# Design review: a helical minibinder against an EF-hand domain-containing protein

Target, an EF-hand domain-containing protein: MGDVLNNDQIVELQEAFSLFDRDGDGCITVEELATVIRSLDQNPTEEELQDMITEVDSDGNGTIEFTEFLNLMAKKMKDTDAEEELKEAFKVFDKDQNGYISANELRHVMINLGEKLTDEEVEQMIKEADLDGDGQVNFDEFVKMMMNV

Starting design, a 92-residue minibinder: GRRRELRRRIRELKEEFDRLFAEYRVILLAFGFLREILERQLRRSGGREARRIREEQRAVEREADRQVLEVLGKMWLVHYRIRKAERELARL

Predicted structure:
């Protein structure tokens, strides 16, 4: 697949761009970028925000257009290994970085999602993913669960 | 009957799983964009400016982790519900 993106990838890129381009005018402005960064409890100066736009604004018009966004992200999509992405996602669950997801870690996630699962239900979720029966979910089991639905 | 109802539910859960997986990929793309911008900005910076950019990078990563955990947690829950419904169907 050289540098050509398929339709599904373009749709996903359009959806990602829309998270920034709130008014749907096809451009990410300083104000839209500021809104996103401030939602992360950061307080960038206007100069910092302008520098961020300048990093990707190839035509110098002070905004980031979808074409510029697409060009930037197409390189990353070409270089991305799906298994490596899931390995990074596994690390988010595995707070101890011990290579396994425990019932306690899963329970924490479910509570944060607002799900009222019993201890038995959490243990059953682990058991369904736990192919080798050790009571925890390793990377291979996690990947299999995510890819085989 | 009950069998048809379970098949319908399994189909709906699989559709929900697919929607969540697409949402996951969109999250990765959006935060990947922010990462790239900040990495480029950092390469041109030093001293106090670089320290502030690294703080912003950490904030981006914290939020990315939060959103990734949320969507993948939902996917795990849906997977479990699919498996549970499949076991019930097999008993009929």
């Amino acid at each position: 697949m050289g540098d050509v993106l398929n339709n599904d990838q373009i749709v996903e890129l359009q959806e990602a761009f829309s998270l920034f381009d709130r008014d749907g005018d096809g451009c990410i402005t300083v104000e839209e970028l500021a809104t996103v960064i401030r939602s992360l409890d950061q307080n960038p100066t206007e100069e910092e925000l302008q520098d961020m736009i300048t990093e990707v604004d190839s035509d110098g018009n002070g905004t980031i257009e979808f074409t510029e966004f697409l060009n930037l992200m197409a390189k990353k999509m070409k270089d991305t290994d799906a298994e490596e992405e899931l390995k990074e996602a596994f690390k988010v669950f595995d707070k101890d970085q011990n290579g396994y997801i425990s019932a306690n870690e899963l329970r924490h996630v479910m509570i944060n999602l607002g799900e009222k699962l019993t201890d038995e239900e959490v243990e059953q979720m682990i058991k369904e993913a736990d192919l080798d029966g050790d009571g925890q979910v390793n990377f291979d089991e996690f990947v299999k669960m995510m890819m085989n639905v | 009957g009950r069998r048809r109802e379970l098949r319908r539910r399994i189909r709906e859960l699989k559709e929900e799983f697919d929607r969540l997986f697409a949402e996951y990929r969109v999250i990765l793309l959006a935060f990947g964009f922010l990462r790239e911008i900040l990495e480029r900005q950092l390469r041109r910076s030093g001293g106090r400016e670089a320290r502030r950019i690294r703080e912003e990078q950490r904030a981006v990563e914290r939020e990315a982790d939060r959103q990734v955990l949320e969507v993948l947690g939902k996917m795990w829950l849906v997977h479990y519900r699919i498996r549970k419904a499949e076991r019930e169907l097999a008993r009929l």

The site spans both lobes of the target, each with a hydrophobic pocket bordered by acidic residues. Binder helix 1 places F33 in the N-terminal pocket, around target F20 and F69, while helix 2 places W76 in the C-terminal pocket, around target F93 and M125.

Structures and outcomes are computed, not measured: each mutation is judged by how its predicted interface scores. Every mutant is built on and compared with the template, the best design so far.

## L72→G

L72→G scores far above the starting design and becomes the template. On helix 2, the leucine lies against target A89, F93 and M146, whereas glycine only grazes F93 and M146. The gains appear on helix 1: binder Y24 hydrogen-bonds to the backbone of target A89, and binder R25 and L28 reach target E85 and E88, respectively. Removing the side chain may let this target helix settle closer to the binder.

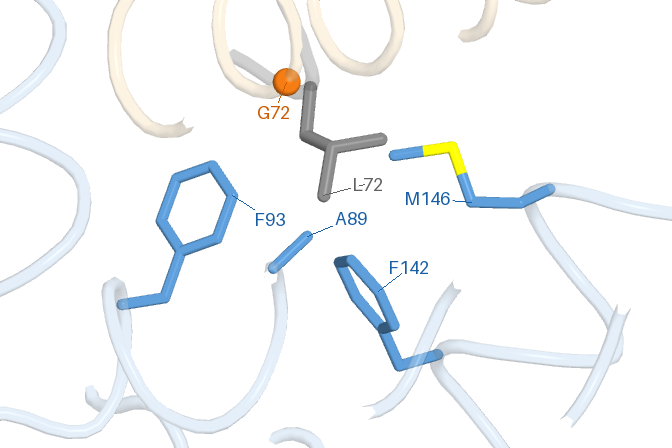
L72→G, with the old side chain in gray, the new residue in orange, and target A89, F93, F142 and M146 in blue. Throughout, dashed lines are the polar contacts of just the one model drawn; the text counts only contacts that most of the models share.

## R25→K + R44→Y

R25→K + R44→Y scores below the template. These helix 1 arginines form salt bridges, R25 with target E12 and R44 with target E55. The lysine turns to the backbone of target M77, the tyrosine finds no stable partner, and the binder shifts. Losing the charge pairs is a plausible cause, though the two mutations cannot be separated.

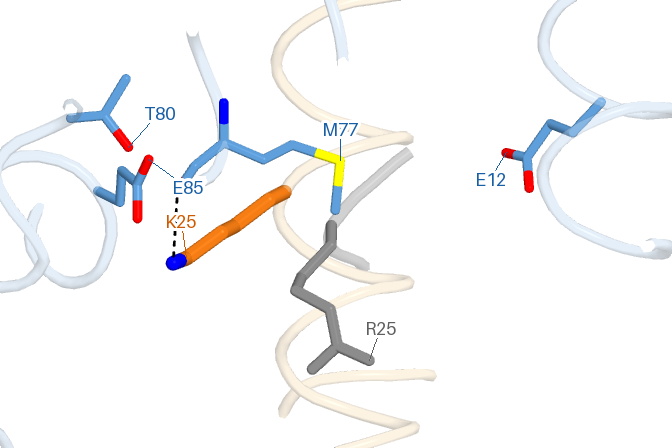
R25→K beside target E12, M77, T80 and E85.

## V26→F

With V26→F, the design scores far below the template. The helix 1 valine fits against target E12, E15 and A16. Phenylalanine instead meets target L13 and M73 in a displaced pose, and binder R25 loses its salt bridge to target E12. The ring seems too bulky for the valine's place.

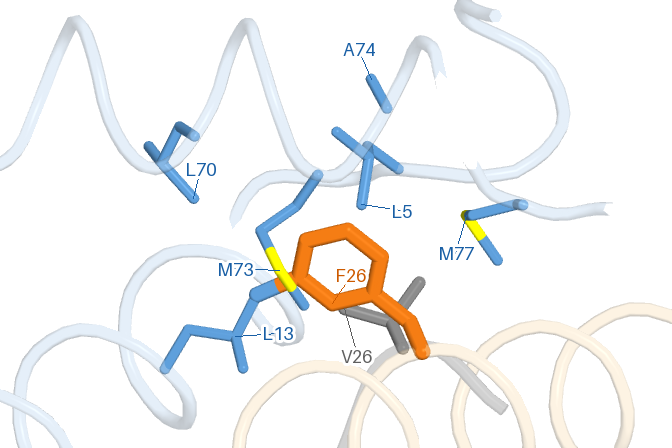
V26→F, with the old binder overlaid on the new pose, near target L5, L13, M73 and M77.

## F33→W

The F33→W mutant scores far below the template. Phenylalanine sits among target F20, I28, I64, F69, L72 and M73, of which tryptophan keeps only F20 and F69. The binder moves, again breaking its R25 salt bridge to target E12. The pocket apparently cannot seat the larger ring system.

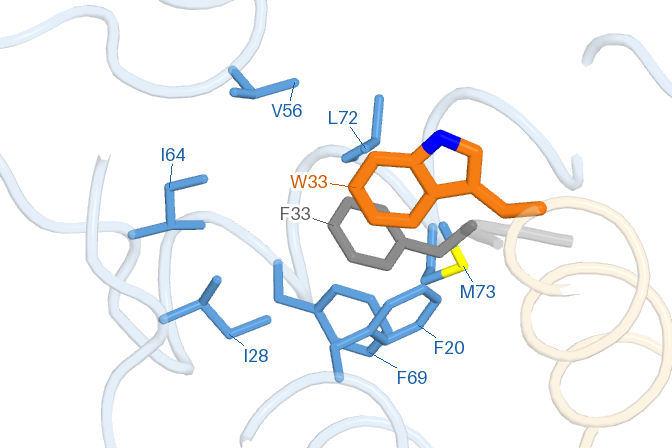
F33→W among target F20, I28, I64, F69, L72 and M73.

## L28→N + R40→H

Together, L28→N + R40→H score below the template. On helix 1, leucine rests against target E85 and E88, while asparagine only brushes E85. Histidine stays against target E55 but lacks the arginine's hydrogen bond to its backbone. Either loss could account for the result.

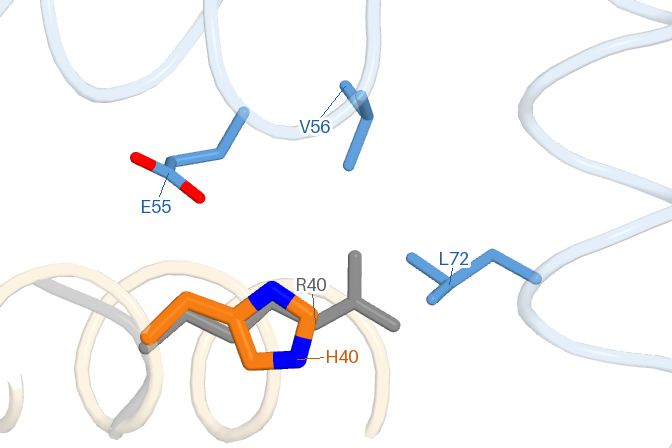
R40→H beside target E55, V56 and L72.

## L28→Y + V68→N

L28→Y + V68→N scores far below the template. Tyrosine keeps the leucine's partners and adds target T80. On helix 2, valine touches target E88, A89 and V92, but asparagine retains only V92. A polar amide on this largely nonpolar patch is a likely cost, although the tyrosine's bulk may also matter.

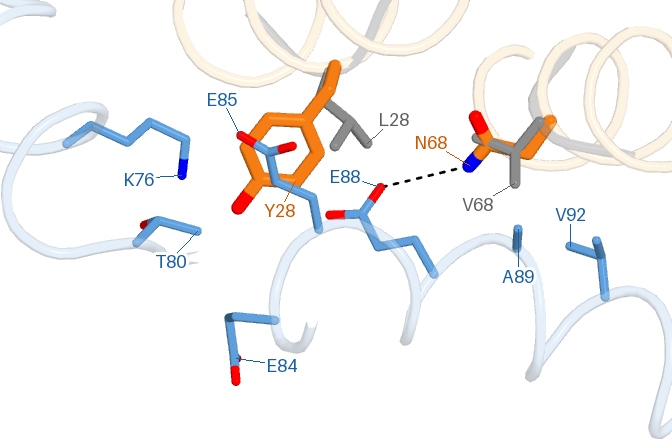
L28→Y + V68→N with target T80, E85, E88, A89 and V92.

## E56→Y + L69→M

E56→Y + L69→M scores above the template, and both helix 2 mutations are carried forward. Binder E56 lies against target Q42, close to the like charge of target E48. Tyrosine replaces that repulsion with a hydrogen bond and extends the packing to target P44 and M52, while binder R52 gains a hydrogen bond to the backbone of target N43. Methionine keeps target V92 and V109 and trades F93 for N112. The tyrosine offers the clearer explanation, but it is not tested alone.

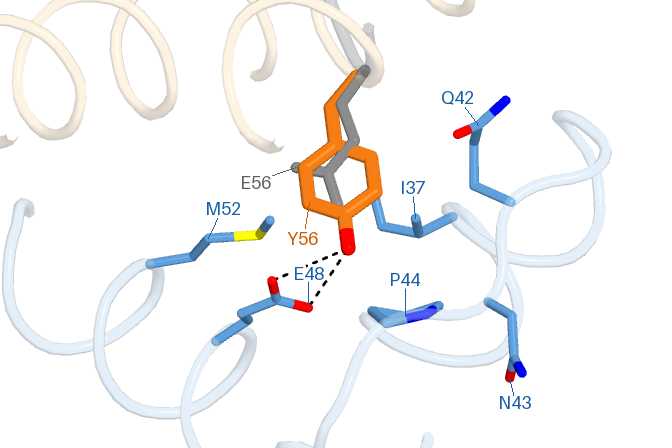
E56→Y among target Q42, N43, P44, E48 and M52.

## I37→E + R87→Q

The pair I37→E + R87→Q scores far below the new template. Isoleucine on helix 1 packs against target M52; glutamate hardly reaches it and brings a charge into nonpolar surroundings. Near the end of helix 2, glutamine reduces the salt bridge with target E128 to a hydrogen bond. Binder F33 also loses target I28, suggesting a disturbance at the N-terminal pocket, though both mutations may contribute.

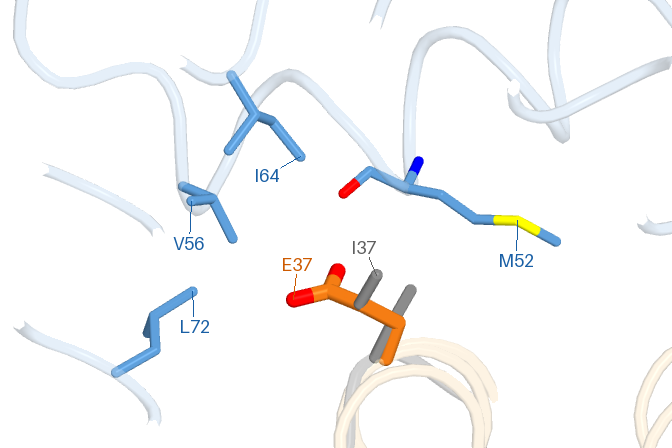
I37→E near target M52, V56, I64 and L72.

## L28→N

On its own, L28→N scores below the template. Asparagine makes only glancing contact with the leucine's partners, target E85 and E88, and binder V68 loses E88 too. This mutation therefore carries a cost without R40→H. Glutamates have nonpolar stems, which leucine probably covers better than a small amide does.

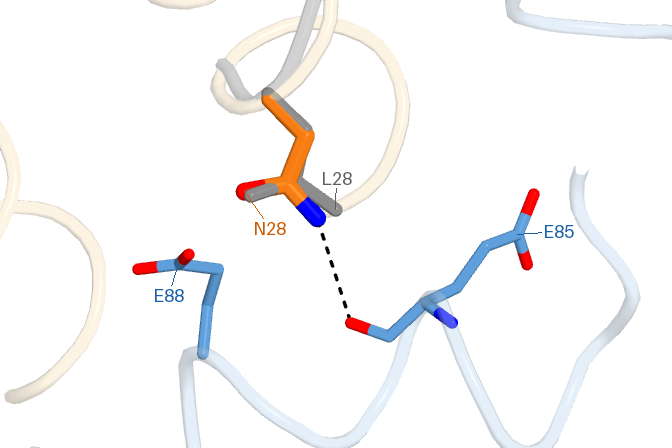
L28→N beside target E85 and E88.

## V26→R + E36→D

V26→R + E36→D scores below the template. Arginine gains a salt bridge to target E15 but gives up the valine's packing with target E12 and A16. Farther along helix 1, the shorter aspartate still touches target L72 but loses the salt bridge to target K76. The new charge pair does not appear to repay these losses.

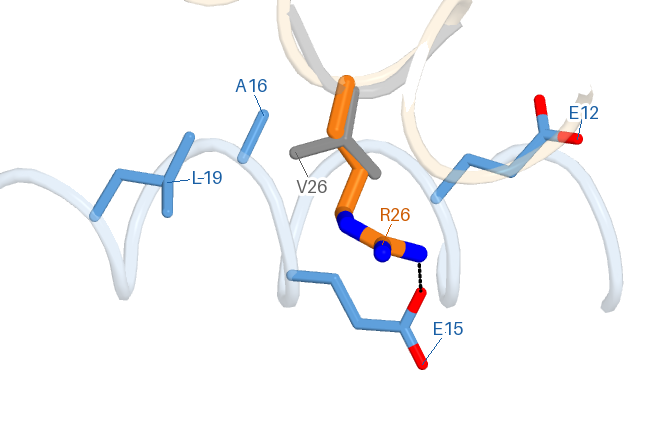
V26→R with target E12, E15, A16 and L19.

## A59→T + W76→F

The mutant carrying A59→T + W76→F scores far below the template. On helix 2, threonine keeps the alanine's contact with target Q42, hydrogen-bonds to it and reaches target L40. Phenylalanine remains in the C-terminal pocket but loses target F93, I101, I126 and V137. An underfilled pocket is the likelier cause, although neither mutation is isolated.

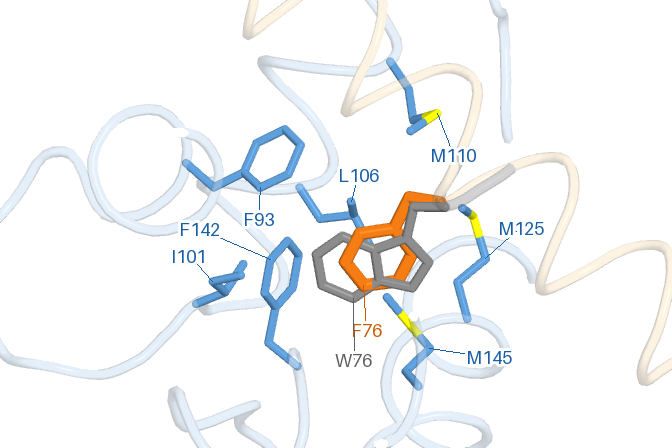
W76→F among target F93, I101, L106, M125, F142 and M145.

## G32→A + M75→Q

G32→A + M75→Q scores below the template. On helix 1, alanine, like glycine, only skims target M73 and K76. On helix 2, glutamine keeps the methionine's contact with target M146, though it is more polar. Binder Y24 loses target L86, but the contacts give no clear explanation.

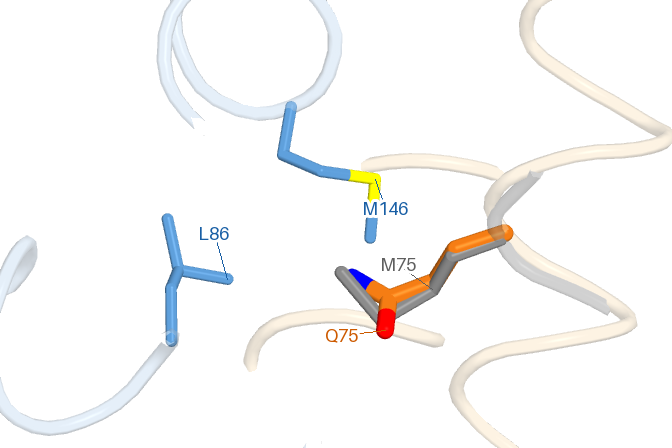
M75→Q near target L86 and M146.

## H79→R + Y80→H

With H79→R + Y80→H, the design scores above the template and replaces it. Both positions lie late in helix 2. H79 touches target M145 and V149, whereas arginine hydrogen-bonds to the backbone of target M145 and M146 and reaches N148. At position 80, histidine keeps the tyrosine's contacts with target Q124 and M125 and adds hydrogen bonds to target E121 and E128. Donors plausibly suit this acidic rim and the carbonyls at the end of the target's last helix, but the credit cannot be divided.

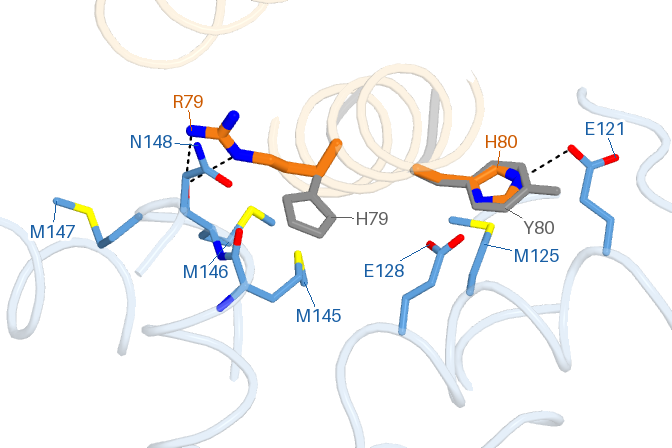
H79→R + Y80→H with target E121, M125, E128, M145, M146 and N148.

## K84→R

K84→R scores about level with the template and is not kept. Either side chain at this helix 2 position barely reaches target E121, consistent with a peripheral role.

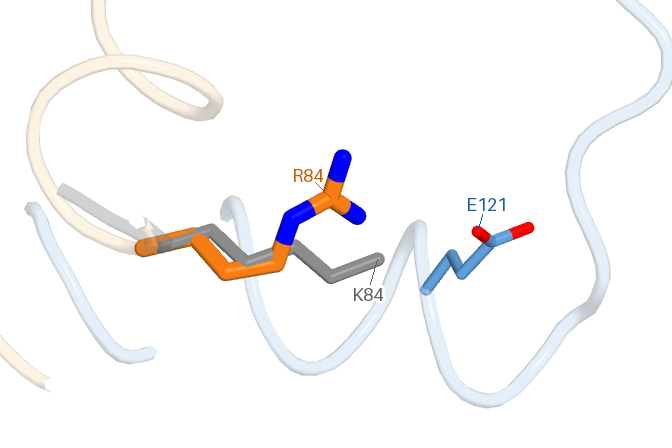
K84→R near target E121.

## F33→Y + V68→A

F33→Y + V68→A scores below the template. Tyrosine keeps most of the pocket contacts but loses target I28, and its hydroxyl may be costly to bury. Alanine loses the valine's contact with target E88 and scarcely meets A89 and V92. Either change could be responsible.

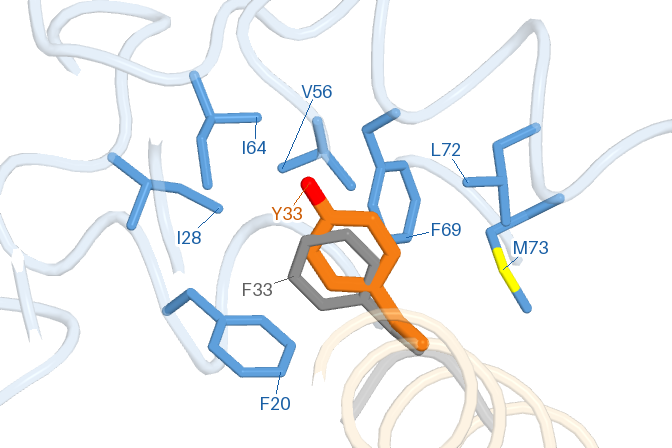
F33→Y among target F20, I28, I64, F69, L72 and M73.

## Final design: E56→Y + L69→M + L72→G + H79→R + Y80→H

The best design overall scores far above the start and has a confidently predicted interface.

Final sequence: GRRRELRRRIRELKEEFDRLFAEYRVILLAFGFLREILERQLRRSGGREARRIREYQRAVEREADRQVMEVGGKMWLVRHRIRKAERELARL

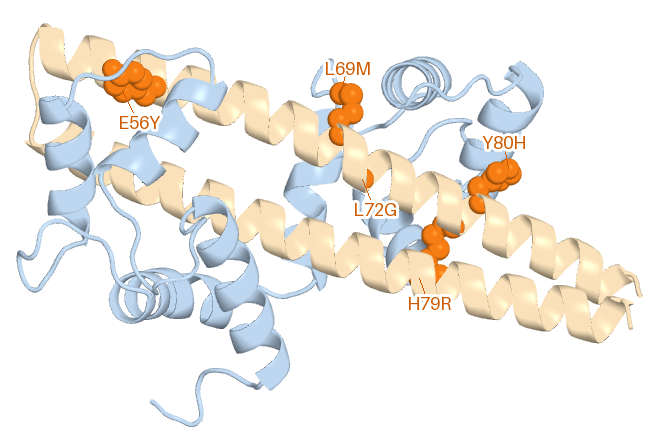
The final complex, with the target in pale blue, the binder in pale orange, and side chains that differ from the start as orange spheres.

## What this target wants from a binder

The predictions favor an aromatic anchor matched to each pocket: phenylalanine at binder position 33 and, on the evidence of a paired mutant, tryptophan at 76. Around them, they favor a compact valine at 26, nonpolar side chains at 28, 37 and 68, and glycine over leucine at 72.

At the acidic rims, the favored designs keep the binder's R25, R44 and R87 salt bridges, along with binder E36 opposite target K76. They also carry the hydrogen-bond donors Y56, introduced with M69, and R79 and H80, introduced together.

The predictions disfavor extra bulk at binder positions 26 and 33 and asparagine at 28. Less directly, paired mutants argue against a charge at 37, polar or smaller residues at 68, and a smaller ring at 76.